A glutamate sits among alanines and leucines on the helical face of this target, a DUF3168 domain-containing protein from Pseudomonadota. The binder is an antibody Fv whose loops meet that glutamate and the surface around it. Every complex described here is modeled, and every binding outcome is a prediction, with nothing measured.

Target sequence: MRAESILYALLGASPGLAALVGTRIYLDTRPEEDALPAVVYELIHEKQDDARIGEPETVTARLQVNCLAAMAEDAVAVREAVRLACHNRSGTIAGYTVIACLEESAGPDSYDHLVNIYAKPMDFILHYLRETS

Starting Fv: VH: EVQLVQSGAEVKKPGASVKVSCKASGYTFTDGGFHWVRQAPGQGLEWIGGINVGIDFTFYRRKFQGRVTMTADTSTSTVYMELSSLRSEDTAVYYCARLGYDDGKLYFYWGQGTLVTVSS VL: DVQVTQSPSSLSASVGDRVTITCRSSQSFSERYANKVLSWYLHKPGKAPQLLIYETSKRASGVPDRFSGSGSGTDFTLTISSLQPEDFATYYCQQFYSISLTFGQGTKVEIK

Predicted structure:
Amino acid sequence: MRAESILYALLGASPGLAALVGTRIYLDTRPEEDALPAVVYELIHEKQDDARIGEPETVTARLQVNCLAAMAEDAVAVREAVRLACHNRSGTIAGYTVIACLEESAGPDSYDHLVNIYAKPMDFILHYLRETS
Amino acid sequence: EVQLVQSGAEVKKPGASVKVSCKASGYTFTDGGFHWVRQAPGQGLEWIGGINVGIDFTFYRRKFQGRVTMTADTSTSTVYMELSSLRSEDTAVYYCARLGYDDGKLYFYWGQGTLVTVSS
Amino acid sequence: DVQVTQSPSSLSASVGDRVTITCRSSQSFSERYANKVLSWYLHKPGKAPQLLIYETSKRASGVPDRFSGSGSGTDFTLTISSLQPEDFATYYCQQFYSISLTFGQGTKVEIK
Repeated sequence: MRAESILYALLGASPGLAALVGTRIYLDTRPEEDALPAVVYELIHEKQDDARIGEPETVTARLQVNCLAAMAEDAVAVREAVRLACHNRSGTIAGYTVIACLEESAGPDSYDHLVNIYAKPMDFILHYLRETS
Repeated sequence: EVQLVQSGAEVKKPGASVKVSCKASGYTFTDGGFHWVRQAPGQGLEWIGGINVGIDFTFYRRKFQGRVTMTADTSTSTVYMELSSLRSEDTAVYYCARLGYDDGKLYFYWGQGTLVTVSS
Repeated sequence: DVQVTQSPSSLSASVGDRVTITCRSSQSFSERYANKVLSWYLHKPGKAPQLLIYETSKRASGVPDRFSGSGSGTDFTLTISSLQPEDFATYYCQQFYSISLTFGQGTKVEIK
């Protein structure tokens, strides 16, 4: 898990996000009946980019962070914190050389009436070197 | 009880490097992040950067990029900040601070400070 | 980067006075986010900074009732309702921005 580790490092390093969700940052699935607010992130797609001979291989990945809360205003705040944590980031992150992490439009917001959870997604396009530094 | 104990005062010449240590006890070392903050004489508090040991992530204020390195040693529960190419304006008290998330509250625990003096 | 600006830079006051210090953030956040990421510290020479207020208005453990915080968005206030001898110090607002911390320049509260 390369892209997932990079995004988790960005999310987990954010004090602003921690103030809203604490440690509730989950890969793929949220534990049943766990507390809110929380974030759930997943890898949507990744592709190795073609490299010129003698140049390092790069990967382009799309990840989605879904911001979950009992109230719409809290889900908005969580998504704001996620954007600040991840958007326009570069450097050494989780042992990888990250070229860019840029926000991208995601699918629609939703509300699950059965469990009263607002879900507000945000996607990121992550460009990084495949080899660890 | 959470404690952060920093290394002793240092006197350095311009162009040298300094490495300040911060030994942590009384909590799980890999929970939360460590931050470094300094105060130069007559100035306010200035954030330098931080390290989150549990997720292997370091981050530096742009002003210090290229001159600062932060590392951790989990076997001794110690974080380090090394500042290179020292200048007289780097004279300051350097604090380590641990960001914790206790009982739904976001707190800093602070070390006692380390005076670094840069003089010719 | 987010900058926070305090006012005043210093003030002189007597024991028993009401003191008000303001902090303005250069970045506008939603009210819910802004309120979660703003803190106030007390700092005395030779000592580590001491947390007074977190999440805009919540007192840290052991902090007396005379300290209160308020505000929203970009404008925040620390109030000391009746200044005590131990309250003569420099006060800082601090805001998280993404993974970074920003401190105000400080407000020195001195004996009149």

Binder residues carry the label VH or VL and are numbered sequentially along each chain. Each variant is compared with the parent, the best design up to that point.

## Variant 1: VH F57M and VH L106M

The pair VH F57M and VH L106M is classed as affinity-neutral in the prediction. In CDR-H2, VH Phe57 lies against target Ala9, Leu10, Ala13 and Ile93, while methionine keeps only Leu10 and Ala13. In CDR-H3, VH Met106 gives up the leucine's contacts with target Pro15 and Ala19. These losses appear tolerable, but the parent stays.

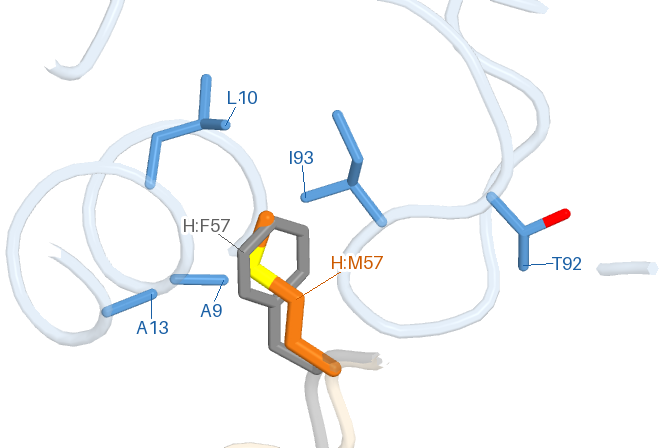
VH F57M beside target Ala9, Leu10, Ala13 and Ile93, with the old side chain gray, the new one orange and target residues blue. Here and below, any dashes link polar atoms that lie close in one sampled model; the text counts only contacts that most of the models share.

## Variant 2: VH I55N and VL Y33R

In the modeled complex, VH I55N with VL Y33R is a strongly affinity-reducing change. The parent's VH Ile55 covers target Tyr8, Ala9, Gly12 and Ala13, and VL Tyr33 in CDR-L1 meets target Gly16, Glu80, Ala81 and Leu84. Polar replacements plausibly suit these largely nonpolar patches poorly, but the variant cannot be placed reliably, so its contacts are unknown.

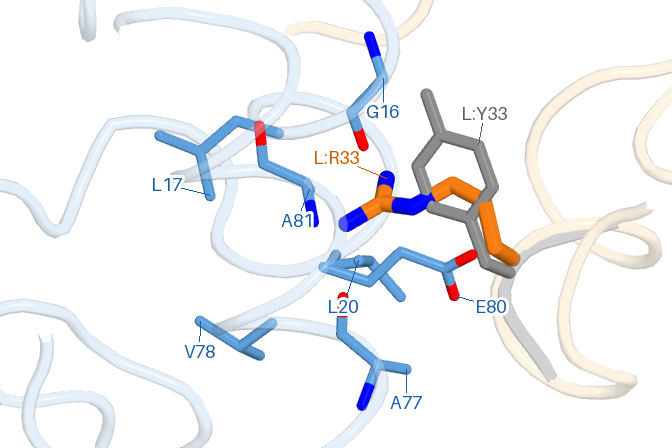
VL Y33R, laid onto the parent's pose, near target Gly16, Leu20, Glu80 and Ala81.

## Variant 3: VH L99F and VL S30G

The model estimates that VH L99F with VL S30G diminishes binding. In the parent, VH Leu99 touches target Pro15, and VL Ser30 hydrogen-bonds to target Glu80 through both backbone and side chain. Glycine has no hydroxyl to offer, and phenylalanine may crowd the proline. Without a dependable pose, both explanations remain guesses.

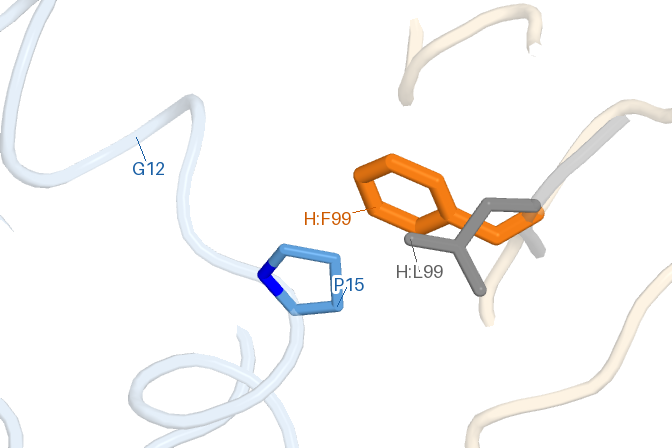
VH L99F beside target Gly12 and Pro15.

## Variant 4: VH F57Y and VL Y97L

With VH F57Y and VL Y97L, predicted binding improves greatly. VH Tyr57 keeps an aromatic ring against target Leu10, Ala13 and Ile93, though it leaves Ala9. In CDR-L3, VL Leu97 only grazes target Leu84, where the tyrosine rested.

Elsewhere, VH Tyr101 shifts from target Gly22 to Ala18 and Ala19, and VL Tyr33 gains target Ala77, while VH Ile55 loses target Tyr8 and VH Leu99 loses target Pro15. The Fv may settle better overall, but the local contacts do not explain so large a gain. Both swaps carry forward.

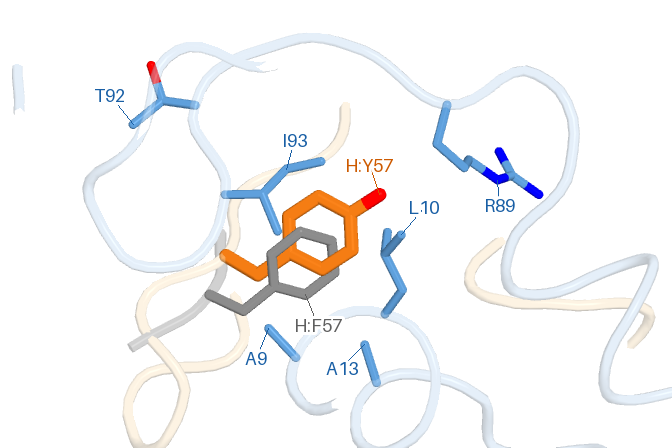
VH F57Y beside target Ala9, Leu10, Ala13 and Ile93.

## Variant 5: VH I55V and VL S100N

The prediction classes VH I55V with VL S100N as affinity-enhancing. The shorter VH Val55 keeps target Ala9 and trades Gly12 and Ala13 for Tyr8, while VH Asn52 picks up Ala13. VL Asn100 just reaches target Arg89, whereas the serine had no lasting contact, and VL Lys36 gains target Ala19. A small hydrophobe on the helix and a neutral amide by the arginine could each help. Both swaps enter the parent.

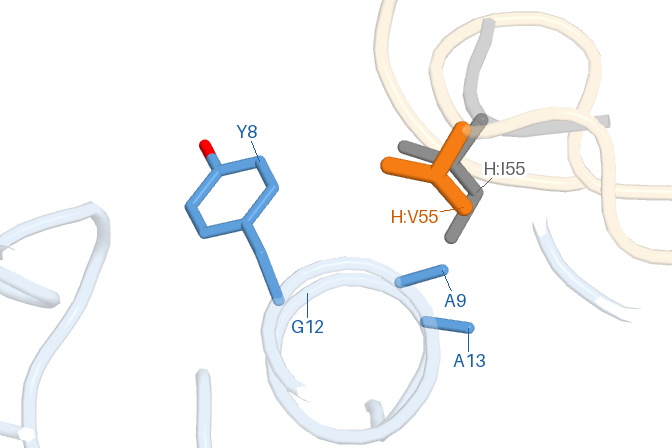
VH I55V beside target Tyr8, Ala9, Gly12 and Ala13.

## Variant 6: VH Y57L and VL S98M

For the modeled complex, VH Y57L with VL S98M is sharply affinity-reducing. VH Leu57 retains target Ile93 but no longer spans to Leu10 and Ala13. VL Met98 still touches target Leu84 but lacks the serine's hydrogen bond to Arg89. The backbone hydrogen bond between VH Asp56 and target Ala94 also disappears, so lost packing and lost polar contacts probably share the cost.

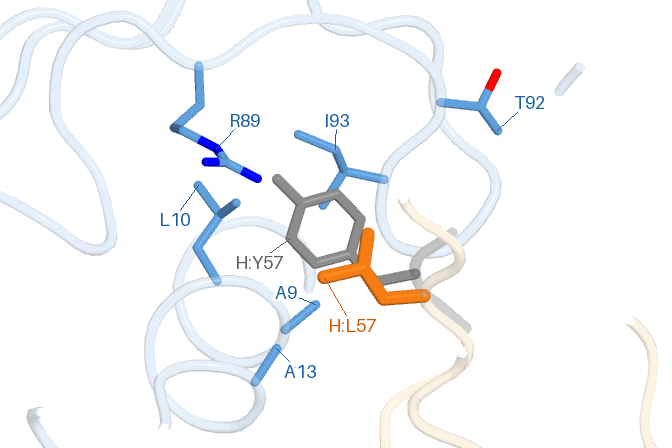
VH Y57L beside target Leu10, Ala13 and Ile93.

## Variant 7: VL R32Y and VL Y33W

The model estimates that VL R32Y with VL Y33W leaves binding about the same. VL Tyr32 contacts target Leu20 and forfeits the arginine's salt bridges to Glu73 and Asp74. VL Trp33 covers most of the old tyrosine's patch and hydrogen-bonds to the backbone of target Gly16, as the VL Phe96 backbone now does too. Gains and losses may cancel, and the parent is retained.

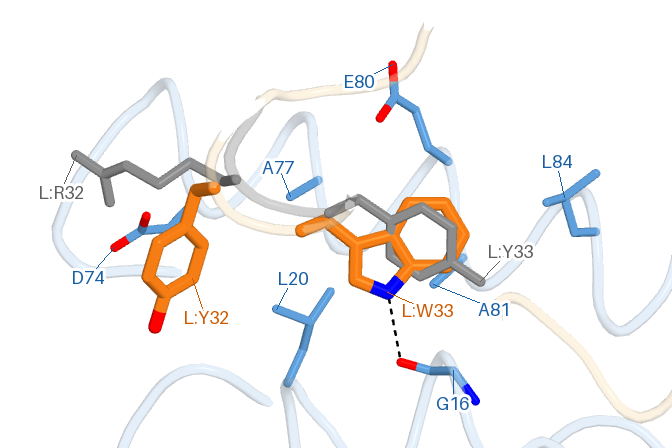
VL Y33W and VL R32Y near target Gly16, Leu20, Asp74 and Glu80.

## Variant 8: VH Y57I and VH G100I

With VH Y57I and VH G100I, computed binding suffers. VH Ile57 holds target Ile93 but loses Leu10 and Ala13, just as leucine did. VH Ile100, like the glycine it replaces, finds no stable partner. This suggests that a branched aliphatic side chain at VH 57 cannot match the ring's reach, although replacing a loop glycine may carry its own cost.

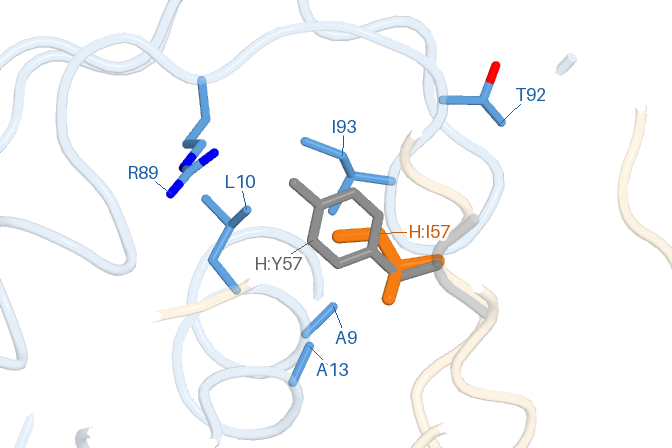
VH Y57I beside target Leu10, Ala13 and Ile93.

## Variant 9: VH Y101W and VL N100K

The predicted classification for VH Y101W with VL N100K is affinity-reducing. VH Trp101 keeps target Ala18 and Ala19 and adds Pro15. However, VL Lys100 puts a positive charge beside target Arg89, where the amide was neutral, and VL Lys36 loses target Ala19. Repulsion plausibly outweighs the extra packing.

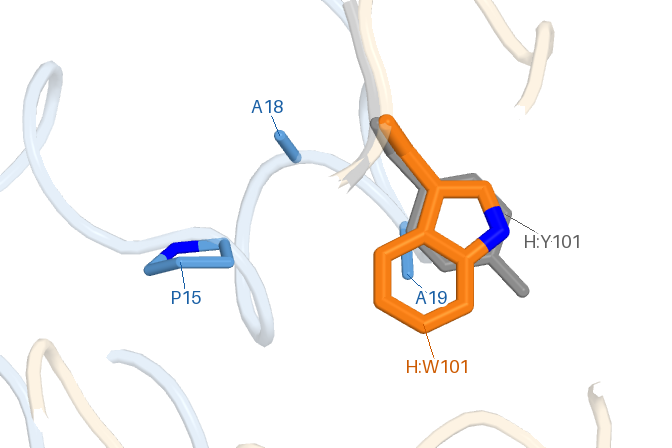
VH Y101W beside target Pro15, Ala18 and Ala19.

## Variant 10: VL F29E and VL Y33T

In the computed complex, VL F29E with VL Y33T is a strongly affinity-reducing change. VL Glu29 forms a salt bridge with target Arg83 but abandons the phenylalanine's packing against Glu80 and Leu84. VL Thr33 keeps target Gly16 and Leu20 while losing Ala77, Glu80, Ala81 and Leu84. The new charge pair apparently cannot repay uncovering so much of that helix.

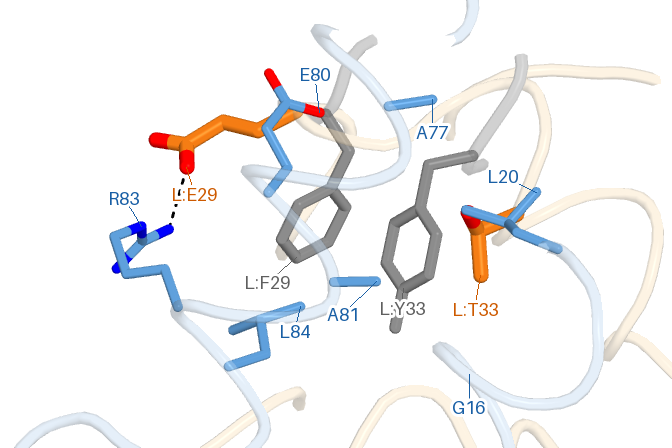
VL Y33T and VL F29E near target Leu20, Glu80, Arg83 and Leu84.

## Variant 11: VH D56F and VL Y33E

The model estimates that VH D56F with VL Y33E greatly diminishes binding. The parent's VH Asp56 lies against target Ala94, with a hydrogen bond joining their backbones. Glutamate at VL 33 would replace a broad ring with a negative charge near target Glu80 and its nonpolar neighbors. That mismatch is a likely cause, but no trustworthy pose is available to check it.

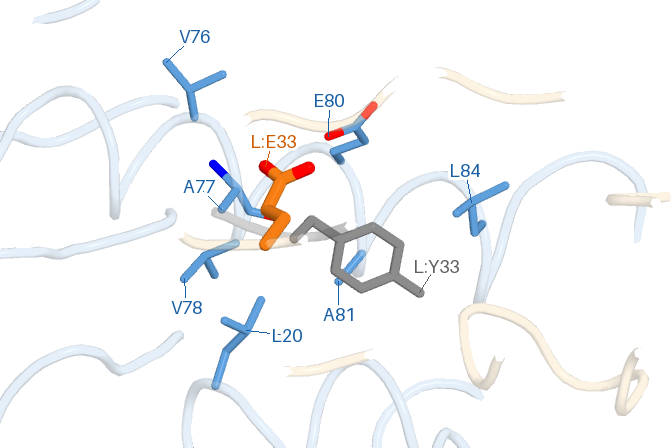
VL Y33E, laid onto the parent's pose, near target Leu20, Ala77, Glu80 and Leu84.

## Variant 12: VH G104I and VL I99F

Predicted binding suffers with VH G104I and VL I99F. VH Ile104 reaches target Ala19 and Leu20, where glycine made no steady contact. VL Ile99 only skims target Ala13, Pro15 and Arg89, whereas phenylalanine presses against Leu10, Ala13, Ser14, Ala85 and Arg89. VH Tyr101 and VL Lys36 both lose target Ala19. Crowding is possible, but the mostly richer contacts do not explain the decline.

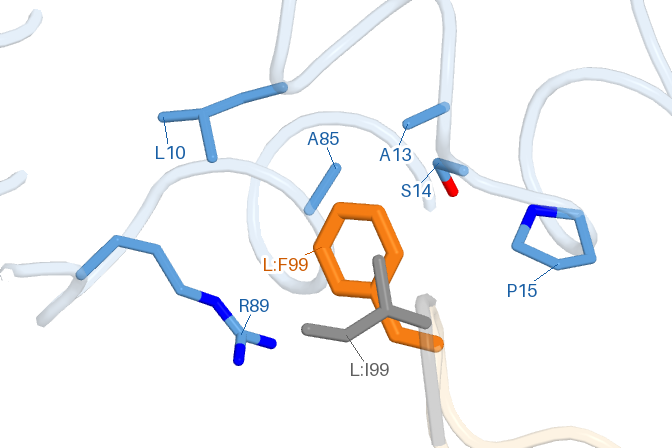
VL I99F beside target Leu10, Ala13, Ser14, Ala85 and Arg89.

## Variant 13: VL Q27E and VL K36M

The prediction classes VL Q27E with VL K36M as strongly affinity-reducing. Neither residue at VL 27 engages the target steadily, and VL Met36 touches target Ala19 and Leu20 as lysine did. VL Arg32 loses its salt bridge to target Glu73, which hardly accounts for so large a drop. Both swaps make CDR-L1 more negative, which may be unfavorable near the target's acidic helix.

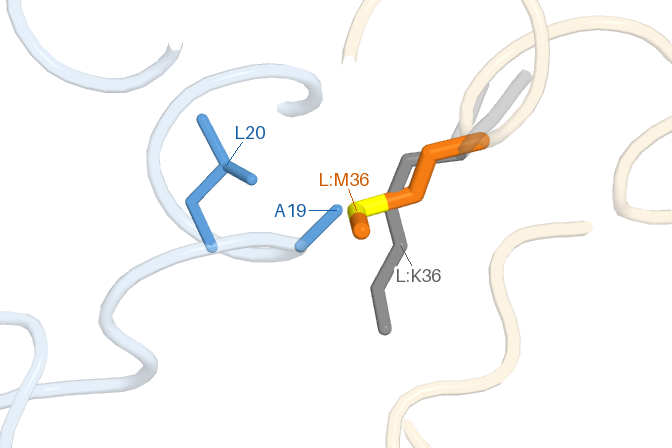
VL K36M beside target Ala19 and Leu20.

## Variant 14: VL Q27R and VL I99F

For the modeled complex, VL Q27R with VL I99F is an affinity-reducing change. VL Arg27 brushes target Leu84, VL Phe99 makes the same broad contacts as in variant 12, and VL Lys36 again loses target Ala19. A decline with different partner swaps casts suspicion on the phenylalanine, though it is never tested alone.

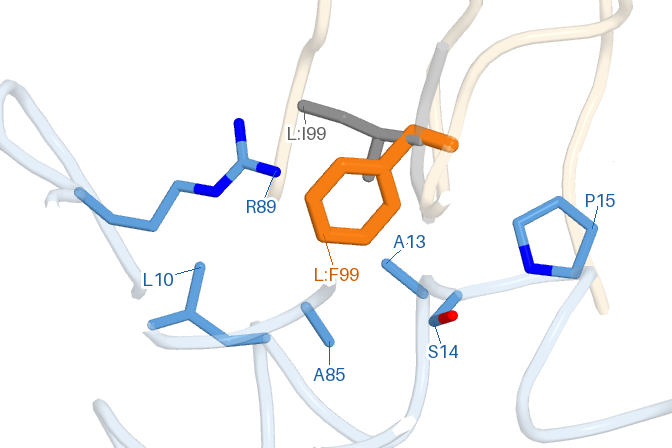
VL I99F among target Leu10, Ala13, Ser14, Pro15, Ala85 and Arg89.

## Variant 15: VL R32S and VL Y33N

By the model's estimate, VL R32S with VL Y33N diminishes binding severely. VL Ser32 loses the salt bridges to target Glu73 and Asp74, and VL Asn33 retains only target Leu20 from the tyrosine's patch. Variant 7 tolerates losing those bridges with a large ring at VL 33, so the missing packing may be the greater problem here.

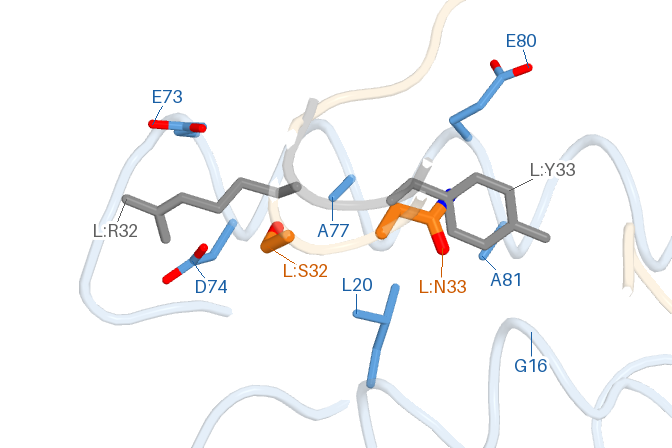
VL Y33N and VL R32S near target Leu20, Glu73, Asp74 and Glu80.

## Variant 16: VH L106F and VL Y33L

With VH L106F and VL Y33L, predicted binding improves. VH Leu106 has no lasting contact in this parent, but phenylalanine reaches target Ala18 and Ala19, taking over from VH Tyr101. VL Leu33 keeps target Leu20, Ala77, Glu80 and Ala81 while releasing Gly16 and Leu84. Other residues cover both: VL Phe96 gains a backbone hydrogen bond with target Gly16, and VL Leu97 settles against target Leu84. VL 33 therefore seems to need hydrophobic bulk more than aromaticity. Both swaps carry forward.

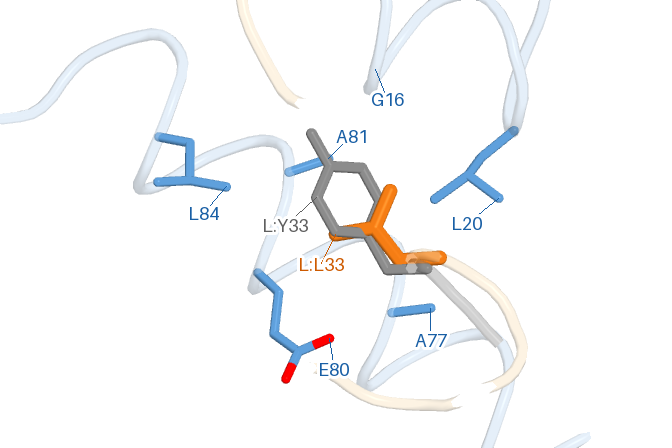
VL Y33L beside target Leu20, Ala77, Glu80 and Ala81.

## Variant 17: VH D56N and VH T58H

The computed classification for VH D56N with VH T58H is affinity-neutral. VH Asn56 preserves the packing and backbone hydrogen bond with target Ala94 but drops the aspartate's bond to the Gly95 backbone, which appears dispensable. VH His58 grazes target Thr92 as threonine did. Neither swap is kept.

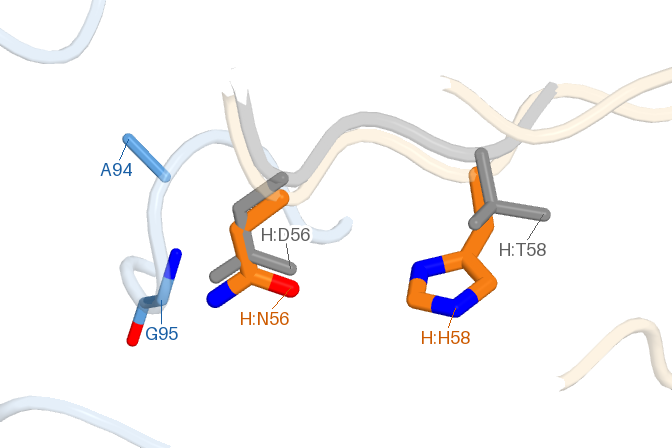
VH D56N and VH T58H near target Ala94 and Gly95.

## The resulting design

The best design is variant 16, predicted to bind far better than the start. It carries VH I55V, F57Y and L106F, together with VL Y33L, Y97L and S100N.

Final Fv: VH: EVQLVQSGAEVKKPGASVKVSCKASGYTFTDGGFHWVRQAPGQGLEWIGGINVGVDYTFYRRKFQGRVTMTADTSTSTVYMELSSLRSEDTAVYYCARLGYDDGKFYFYWGQGTLVTVSS VL: DVQVTQSPSSLSASVGDRVTITCRSSQSFSERLANKVLSWYLHKPGKAPQLLIYETSKRASGVPDRFSGSGSGTDFTLTISSLQPEDFATYYCQQFLSINLTFGQGTKVEIK

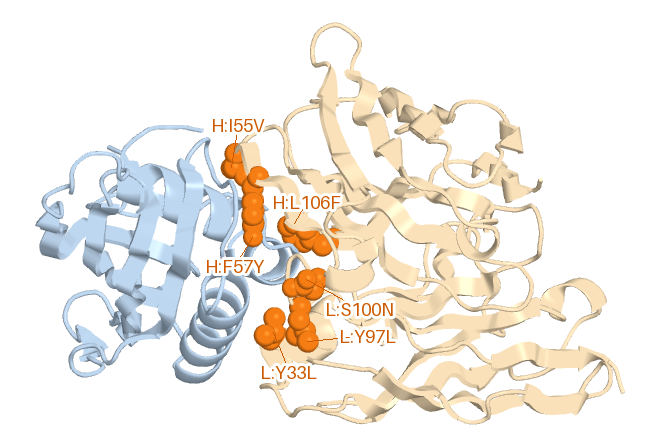
The whole final complex, with the target pale blue, the binder pale orange and side chains that differ from the start as orange spheres.

## What this target wants

Because the swaps come in pairs, preferences at single positions are inferences. In VH, the predictions favor tyrosine at 57 across target Leu10, Ala13 and Ile93, a small hydrophobe at 55 against target Tyr8 and Ala9, and phenylalanine at 106 over target Ala18 and Ala19. The backbone of VH 56 pairs with target Ala94 with either aspartate or asparagine in place.

In VL, they favor a sizable hydrophobe at 33, with leucine in the best design, between target Leu20 and the helix bearing Glu80. VL Phe29 and Leu97 cover target Leu84, VL Ser30 hydrogen-bonds to target Glu80, and VL Arg32 and Lys36 keep positive charge in the loop that faces the acidic helix. Near target Arg89, small neutral polar residues such as VL Ser98 and Asn100 are preferred.

The predictions disfavor charged or small polar residues at VL 33, branched aliphatics at VH 57, a more negative CDR-L1 and lysine at VL 100. They also argue against phenylalanine at VL 99, where touching more of the target comes with weaker predicted binding.